User: Which surface of the target does this nanobody cover?

The target is a DUF1330 domain-containing protein from Campylobacterales: MEKYTVVIEGTFNDNKMQSEEFAQYSKRSNANGEAHGGIVKNKFMIEGNLTQSNTPHFVILIEFPSKDAAKKAFSSEEYLSIIYLRDIIFKDVKILLPK

The starting nanobody is: QVQLVESGGGLVQAGGSLRLSCAASGRTFVVNLYGWFRQAQGKEREFVATIDWSGGLTYYTNSVKGRFTISRDDATNTVYLQMNSLKPEDTAIYYCAARQSWFFAKYTEVDDYDYWGQGTQVTVSS

Folding the sequences together gives this model.
């Protein structure tokens, strides 16, 4: 139906960007997202914040075939099985559903 | 679809340098992780290097670390492989490959990549 973009933002725990946990999470989450039709629309590594508030390290925009597909991708059995890796590698992560 | 076209191959003496280019065209926003592979005569295609399109994360096979550098220019949708201190064993057809990636991952297998260039020959003479 109508394509739907999800916004993911987050910050890494110290020294986790080069970690084995991140490598595993990345590969499995990429495969899971692709299985649900997710396509990266944009990805930003954040250099700074002009307001001095909390600053994520990255922002990623992923387009899915529908809002339902996006919700299923992040509630699938495969995704749930790698949440423990997500909790190890990220200090903070938000998977945001825009209006 | 995405098209990848390599260039910059050729004949070079051992110890020399070459810079390979991979021009990406088409719907390039759907690919954001690039890799270089190589295939020597009689051997399987093997991983050389990969780069996330954000430019901060790279990974190299051990035999090229310190000699090869992968880089990219988003303005021209071009990926480069700078090859220094070339050895005869670097002789191969070099292929550019691409896929999408939400996060950086070490995609070192041929099956990990969705789009491929035609390859460019690098020959290192002693």
């Amino acid at each position: 139906m109508e394509k739907y973009t999800v916004v993911i933002e987050g910050t890494f725990n110290d020294n986790k960007m080069q970690s084995e946990e991140f490598a595993q999470y990345s590969k499995r989450s990429n495969a899971n997202g692709e299985a649900h039709g997710g396509i990266v629309k944009n990805k930003f590594m954040i250099e700074g914040n002009l307001t001095q508030s909390n600053t994520p390290h990255f922002v990623i925009l992923i387009e899915f075939p529908s809002k339902d597909a996006a919700k299923k991708a992040f509630s699938s059995e495969e995704y749930l099985s790698i949440i423990y890796l997500r909790d190890i590698i990220f200090k903070d992560v938000k998977i945001l559903l825009p209006k | 679809q995405v098209q990848l076209v390599e260039s910059g191959g050729g004949l070079v003496q051992a110890g020399g340098s070459l810079r390979l280019s991979c021009a990406a065209s088409g719907r390039t926003f759907v690919v954001n992780l690039y890799g270089w592979f190589r295939q020597a005569q009689g051997k399987e295609r093997e991983f050389v290097a990969t780069i996330d399109w954000s430019g901060g994360l790279t990974y190299y096979t051990n035999s090229v670390k310190g000699r090869f550098t992968i880089s990219r220019d988003d303005a021209t949708n071009t990926v480069y492989l700078q090859m220094n201190s070339l050895k005869p064993e670097d002789t191969a057809i070099y292929y550019c490959a691409a896929r999408q990636s939400w996060f950086f991952a070490k995609y070192t297998e041929v099956d990990d990549y969705d789009y491929w260039g035609q390859g460019t020959q690098v020959t290192v003479s002693s």

Expert: It covers a helical stretch around target F22 to E34 and the neighbouring strands, which carry V40, K43, M45, F58, I60 and I62. The binder's CDR3 reaches between helix and sheet, while CDR2 lies by target K43 and M45. Numbering is sequential along each chain, with no antibody scheme. All structures and binding effects here are computed, not measured.

User: Is the predicted effect of V30I/L57R/S101D/F103Y positive, negative or null? Binder V30 has no steady contact, L57 touches target M17, S101 hydrogen-bonds to target N30 and K43, and F103 nestles among target F22, Y25, F58 and I60.

Expert: Strongly negative, with no reliable pose. New charges or a hydroxyl in a greasy pocket could be responsible, but their effects are inseparable.

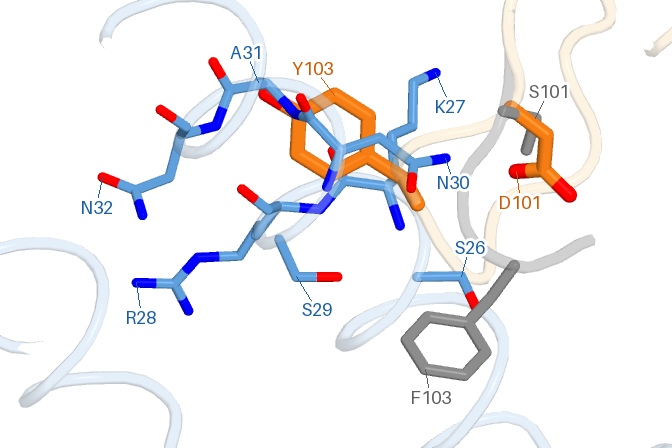
F103Y and S101D overlaid on the earlier pose near target S26, K27 and N30, with old side chains gray, new ones orange and target residues blue. These views use one predicted model apiece and draw its polar contacts as dashes; a bond that most other predictions lack is treated as absent in the text.

User: What is predicted for W102F/F103V/F104S? Binder W102 rests against target G33, G38, V40, I62 and F64, F103 occupies its pocket, and F104's backbone bonds to target S26.

Expert: Decline, a steep one, with no dependable placement. Shrinking three consecutive aromatics probably leaves hydrophobic space unfilled.

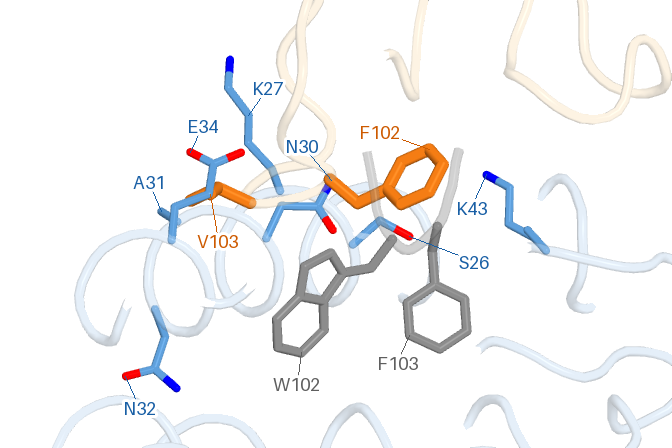
W102F and F103V overlaid on the earlier pose near target S26, N30 and K43.

User: Is predicted binding gained or reduced with W53Y/Q100F/F103Y? Binder W53 leans on target K43, Q100 hydrogen-bonds to the backbone of target G38 and V40, and F103 sits by target F22.

Expert: Greatly reduced, and the pose is uncertain. Phenylalanine cannot make glutamine's side-chain hydrogen bonds, which may contribute.

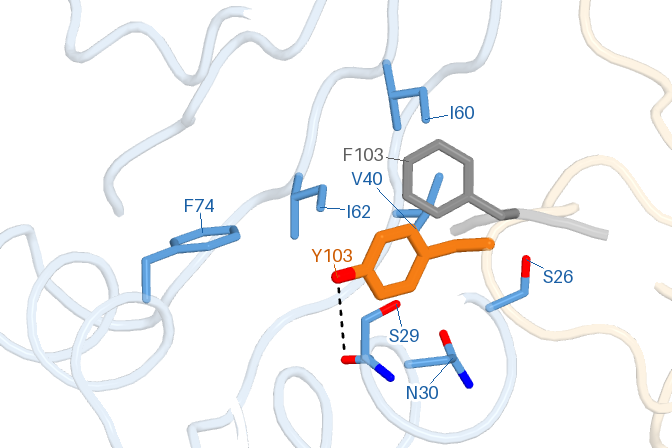
F103Y with target S26, N30, I60 and I62.

User: Is W53I/S101P/F103N/F104L a predicted gain in affinity? The old residues meet target K43, N30, the F22 pocket and S26, respectively.

Expert: No, predicted affinity falls sharply, and no convincing pose emerges. Proline removes a backbone hydrogen-bond donor and asparagine is polar for that pocket; either could hurt.

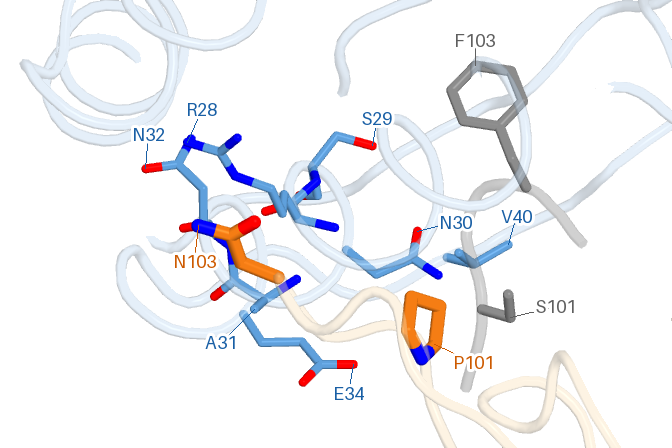
F103N and S101P overlaid on the earlier pose near target S29, N30 and V40.

User: Is S54L/G55A/S101A expected to weaken or strengthen binding? Binder S54 touches target M45, G55 has no steady partner, and S101 bonds to target N30 and K43.

Expert: It is predicted to strengthen it plainly, and becomes the incumbent, the design to beat and build on. L54 lies against target V40, N42 and K43, and A55 picks up M45. A101 loses the N30 bond but keeps the backbone bond to K43. Added nonpolar contact along the strand may outweigh that loss, though no mutation is isolated.

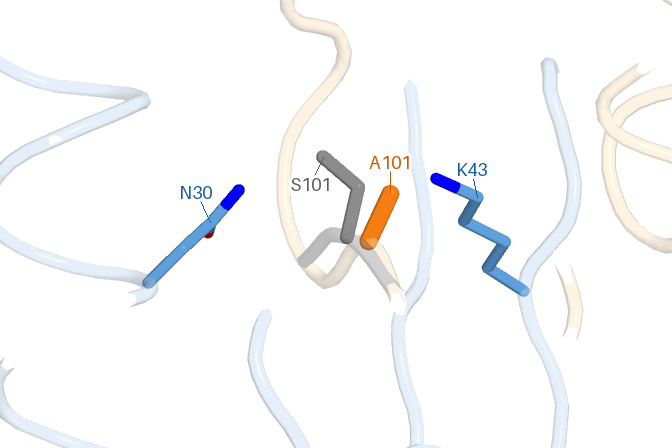
S101A with target N30 and K43.

User: Which way does the prediction go for F29Y/V30I/F104Y/D112N? Binder F29 and V30 graze target I39, F104's backbone bonds to target S26, and D112 now only brushes target K27.

Expert: Strongly negative, with no trustworthy pose. These modest contacts do not explain so large a drop.

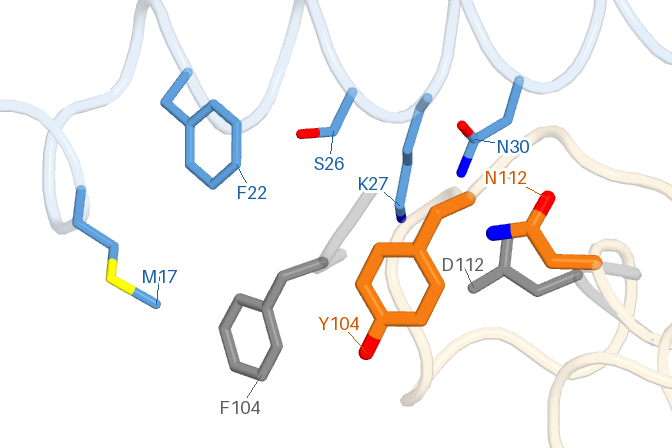
F104Y and D112N overlaid on the earlier pose near target F22, S26 and K27.

User: What verdict sums up the prediction for W102Q/F103M/A105W/D112Y? Binder W102 and F103 reach target I62 and I60, A105 rests on target K27, and D112 skims it.

Expert: Decline, and a large one. The model cannot place this variant reliably. It likely loses aromatic packing in the groove while adding bulk beside target K27.

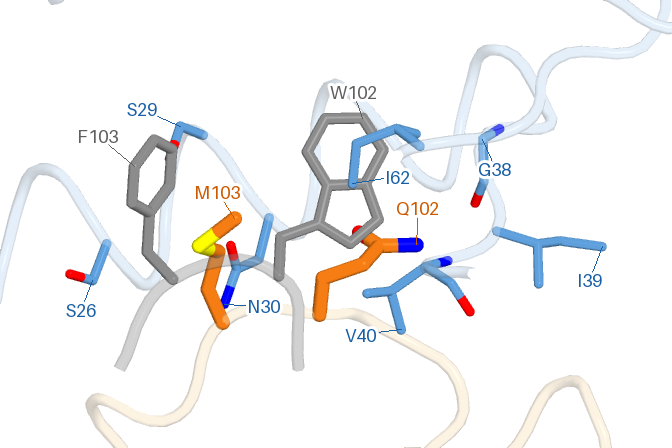
W102Q and F103M overlaid on the earlier pose near target N30, V40 and I62.

User: Does L54E/F103S/F104L gain or lose predicted binding? Binder L54 covers target V40, N42 and K43, F103 fills the F22 pocket, and F104 bonds to target S26.

Expert: It loses heavily, with no settled pose. Glutamate might seem suited to nearby target lysines, but any benefit could be masked by serine leaving the pocket largely empty.

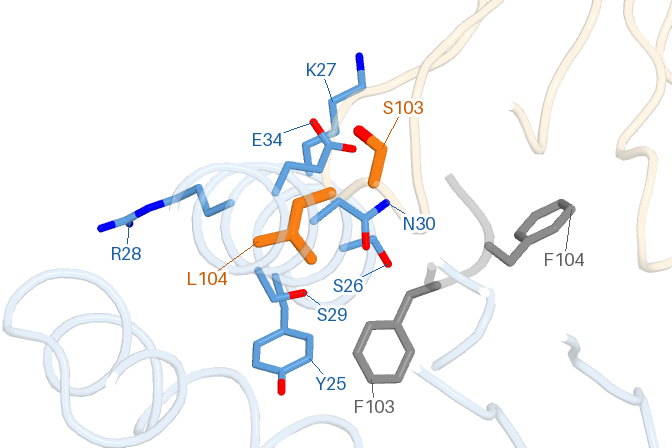
F103S and F104L overlaid on the earlier pose near target Y25, S26 and N30.

User: Should R99T/Y107H/D112L raise affinity? Binder R99 forms a salt bridge with target E34, Y107 touches target K27 and hydrogen-bonds to N30, and D112 grazes K27.

Expert: No, predicted affinity is much lower and the pose unresolved. Changing several polar partners of the helix together may be too disruptive.

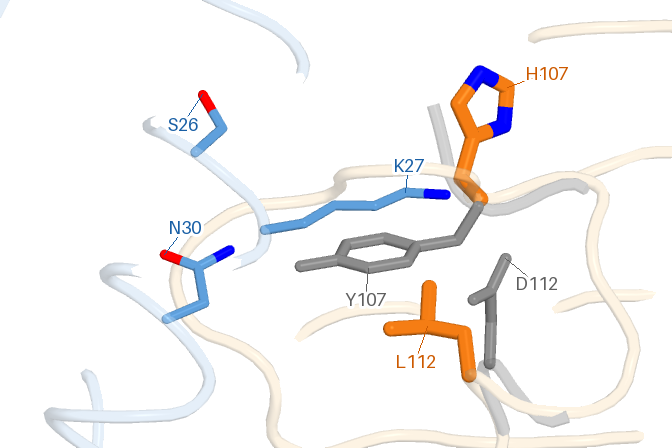
Y107H and D112L overlaid on the earlier pose near target S26, K27 and N30.

User: Does F29S/V30I/R99K/V110T weaken or strengthen modelled binding? Binder F29 and V30 brush target I39, R99 pairs with target E34, and V110 has no steady contact.

Expert: It strengthens modelled binding greatly and becomes the incumbent. S29 and I30 only graze target I39, T110 stays clear, and K99 gives up the salt bridge, just brushing target N30.

Those contacts do not explain the gain, but others shift. The backbone bond to target K43 passes from W102 to F103, which loses its N30 bond and F90 contact. Q100 gains a backbone bond to target N30, and L54 reaches K41. CDR3 seems to settle into a better fit, though no single mutation can be credited.

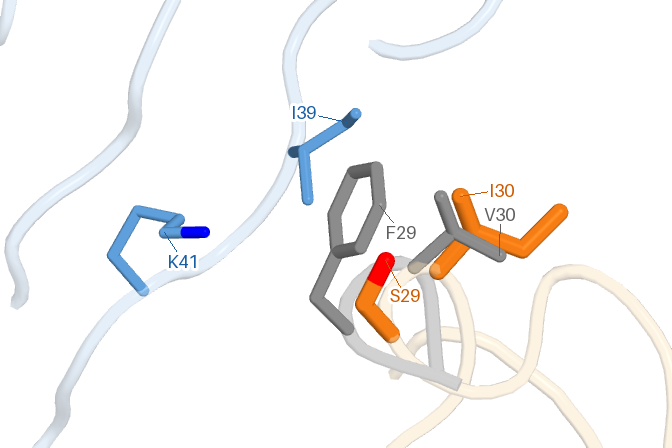
F29S and V30I with target I39 and K41.

User: Is I30S/L54F/Q100N positive, negative or null in the predictions? Binder I30 skims target I39, L54 covers V40, K41 and K43, and Q100 hydrogen-bonds to target N30, E34, G38 and V40.

Expert: Plainly negative. S30 still skims target I39 and F54 adds N42, but N100 loses E34 and G38, while A55 leaves K43. W102 gains target F74 and D112 pairs with K27, apparently without compensating. Asparagine may be too short to span glutamine's partners.

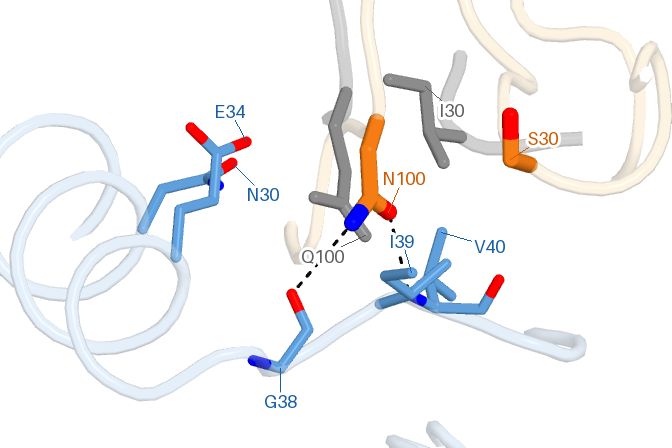
Q100N and I30S with target N30, E34, G38, I39 and V40.

User: Give a verdict on the modelled consequence of L54F/A55G/Q100N/A105G. Binder L54 and A55 touch target K43, Q100 links target helix and strand, and A105 grazes target F22 and S26.

Expert: Decline, a severe one, leaving no credible pose. L54F/Q100N also appears in the preceding variant, so the glycines may add to the cost by loosening the loops, although position 30 differs too.

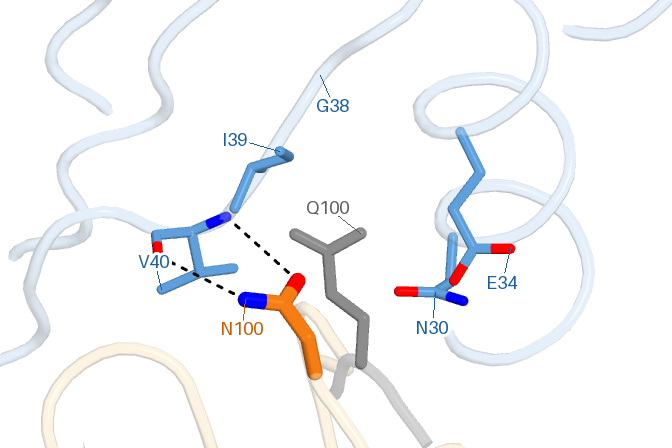
Q100N with target N30, E34, G38 and V40.

User: Is computed binding gained or reduced with A55L/F104Y/D114S? Binder A55 touches target K43, F104 now lies against target K43, F44, M45, F58 and I60, and D114 is near the like-charged target E34.

Expert: Sharply reduced, with placement in doubt. Removing repulsion ought to help, so crowding by leucine or a hydroxyl on the hydrophobic sheet seems the likelier cause.

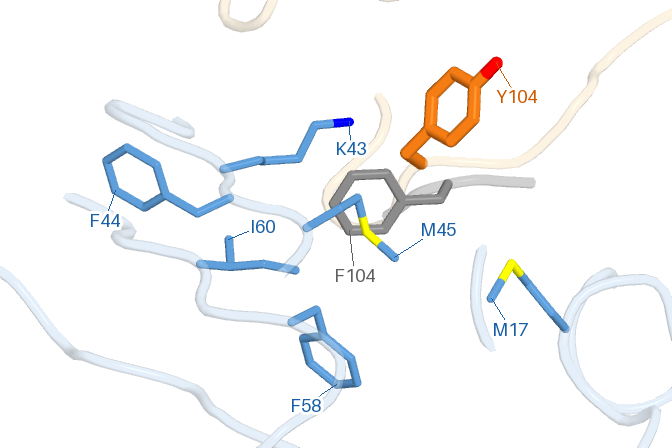
F104Y with target K43, F44, M45, F58 and I60.

User: Does S29D/N32H/L54N/F103Y improve predicted affinity? Binder S29 brushes target I39, binder N32 grazes target V40 and K43, L54 covers that strand, and F103 occupies the F22 pocket.

Expert: No, predicted affinity plainly drops. Y103 keeps phenylalanine's contacts, so tyrosine can fit. H32 meets target V40 and D29 grazes V40 and K41. N54 hydrogen-bonds to target N42 but loses V40 and K41, and A55 leaves K43. Thinner nonpolar coverage or a buried hydroxyl may be the cost.

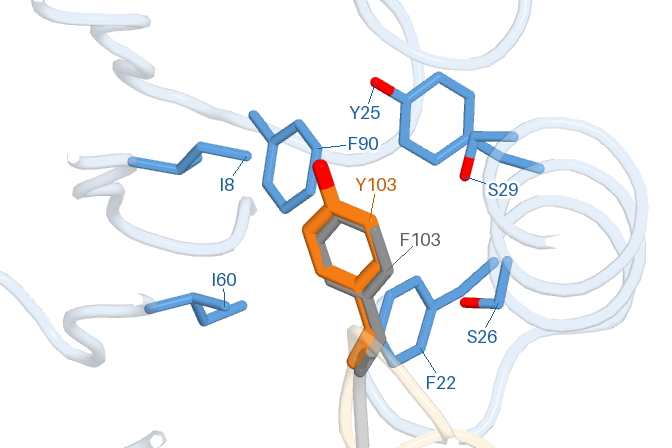
F103Y with target F22, Y25, S26, I60 and F90.

User: Should L54T/A101G/A105V/K106S weaken or strengthen binding? Binder L54 spans target V40, K41 and K43, A101's backbone bonds to K43, A105 skims target F22 and S26, and K106 has no steady partner.

Expert: It is predicted to weaken it greatly. T54 retains only target K43, G101 keeps its bond, S106 stays clear, and V105 rests on target F22, A23 and S26. Binder A55 loses target K43 and D111 loses its salt bridge to K27. Those losses and a more flexible CDR3 may outweigh new hydrogen bonds from W102 and Y107 to the helix.

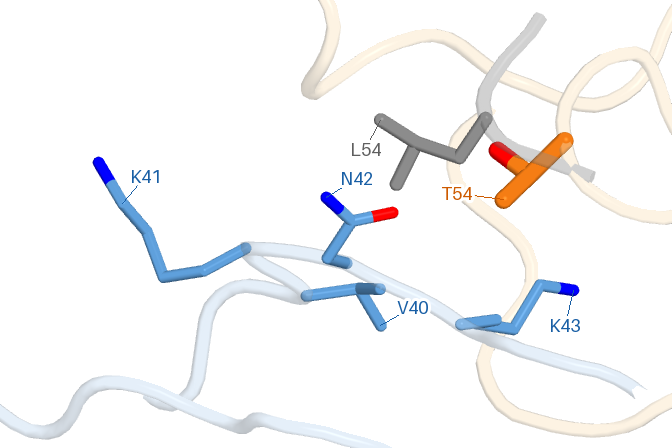
L54T with target V40, K41, N42 and K43.

User: What is the sign of the predicted effect of L54S/L57S/K99R/Y107P? Binder L54 covers the V40 strand, while L57, K99 and Y107 just brush target M45, N30 and S26, respectively.

Expert: Negative, by a wide margin, with no reliable pose. Restoring arginine is no rescue in this combination. Serine probably covers the strand poorly, and proline may distort CDR3.

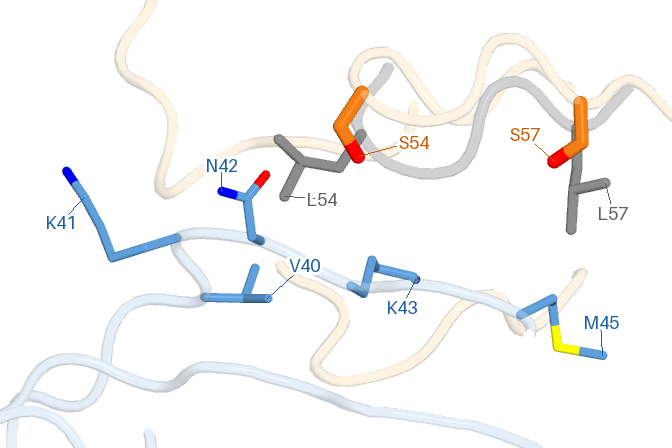
L54S and L57S overlaid on the earlier pose near target V40, K43 and M45.

User: How does N32F/A55D/Q100Y/D114Y fare in the model? Binder N32 grazes target V40, A55 touches K43, Q100 bonds to E34 and the adjacent backbone, and D114 is near E34.

Expert: Decline, a large one, with no clear placement. Tyrosine probably cannot reproduce Q100's hydrogen bonds, and the new rings may crowd the interface.

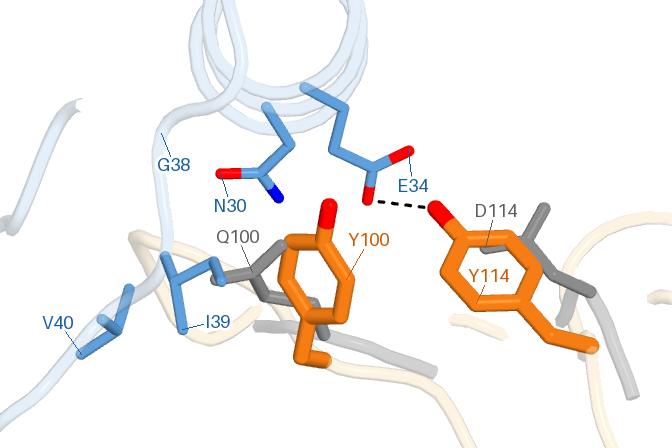
Q100Y and D114Y with target N30, E34, G38 and V40.

User: Is binding predicted to rise or fall with A101Y/W102N/F103W? Binder A101's backbone bonds to target K43, W102 rests against target G33, G38, I62 and F64, and F103 sits by F22 and I60.

Expert: It falls steeply, and the pose is unreliable. Rings seem not to be interchangeable along this loop: asparagine likely underfills one space while its enlarged neighbours overfill theirs.

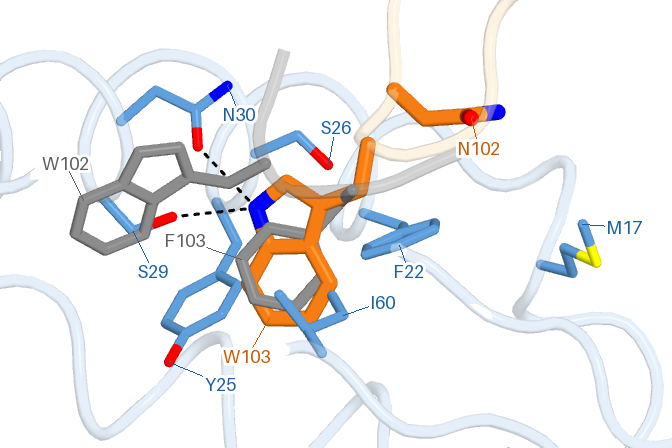
F103W and W102N with target F22, Y25, N30 and I60.

User: Is D52A/A101R/F103I/Y107A expected to gain affinity? Binder D52 forms a salt bridge with target K43, A101 bonds to the same residue, F103 fills its pocket, and Y107 skims target S26.

Expert: No, expected affinity is far lower, without a dependable pose. Removing an acid and adding arginine near target K43 is plausibly unfavorable, as is losing the ring at 103.

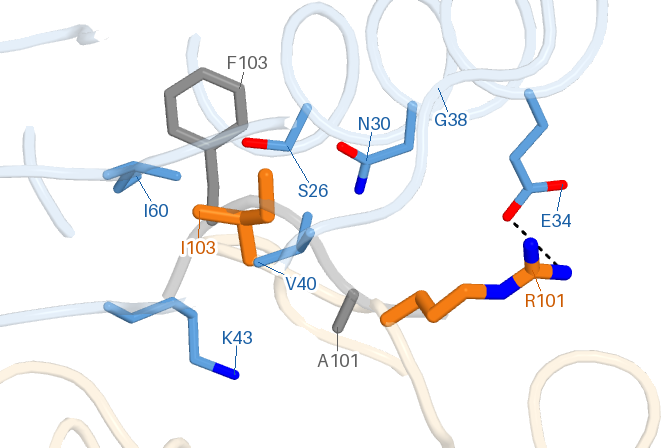
F103I and A101R overlaid on the earlier pose near target N30, K43 and I60.

User: Which design is best overall, and what does this target want?

Expert: The best carries S54L/G55A/S101A plus F29S/V30I/R99K/V110T. Its predicted binding is far better than the starting nanobody's, with moderate confidence in the interface.

Its sequence is: QVQLVESGGGLVQAGGSLRLSCAASGRTSIVNLYGWFRQAQGKEREFVATIDWLAGLTYYTNSVKGRFTISRDDATNTVYLQMNSLKPEDTAIYYCAAKQAWFFAKYTETDDYDYWGQGTQVTVSS

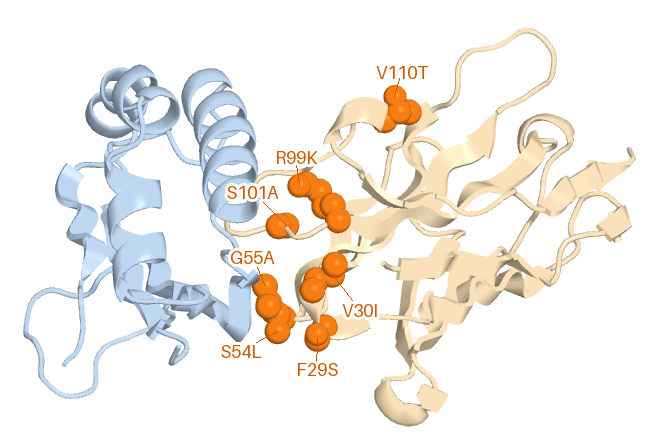
The whole final complex, with the target pale blue, the binder pale orange and side chains that differ from the start as orange spheres.

The predictions favor an aromatic CDR3 core: W102 against target G33, G38, I62 and F64, F103 among F22, Y25, F58 and I60, and F104 on the sheet around M45. Before it, they favor glutamine at 100, long enough to link target E34 with the G38 and V40 backbone, and a small alanine at 101, bonded through its backbone to K43. Nonpolar L54 and compact A55 cover the strand, while acidic D52 and D111 pair with target K43 and K27. The starting salt bridge to target E34 appears dispensable.

They disfavor variants that replace the core aromatics, shorten or enlarge Q100, make position 54 polar, put bulk at 55 or 101, or introduce proline or glycine into CDR3. Because the mutations come in groups, these are inferred preferences rather than isolated effects.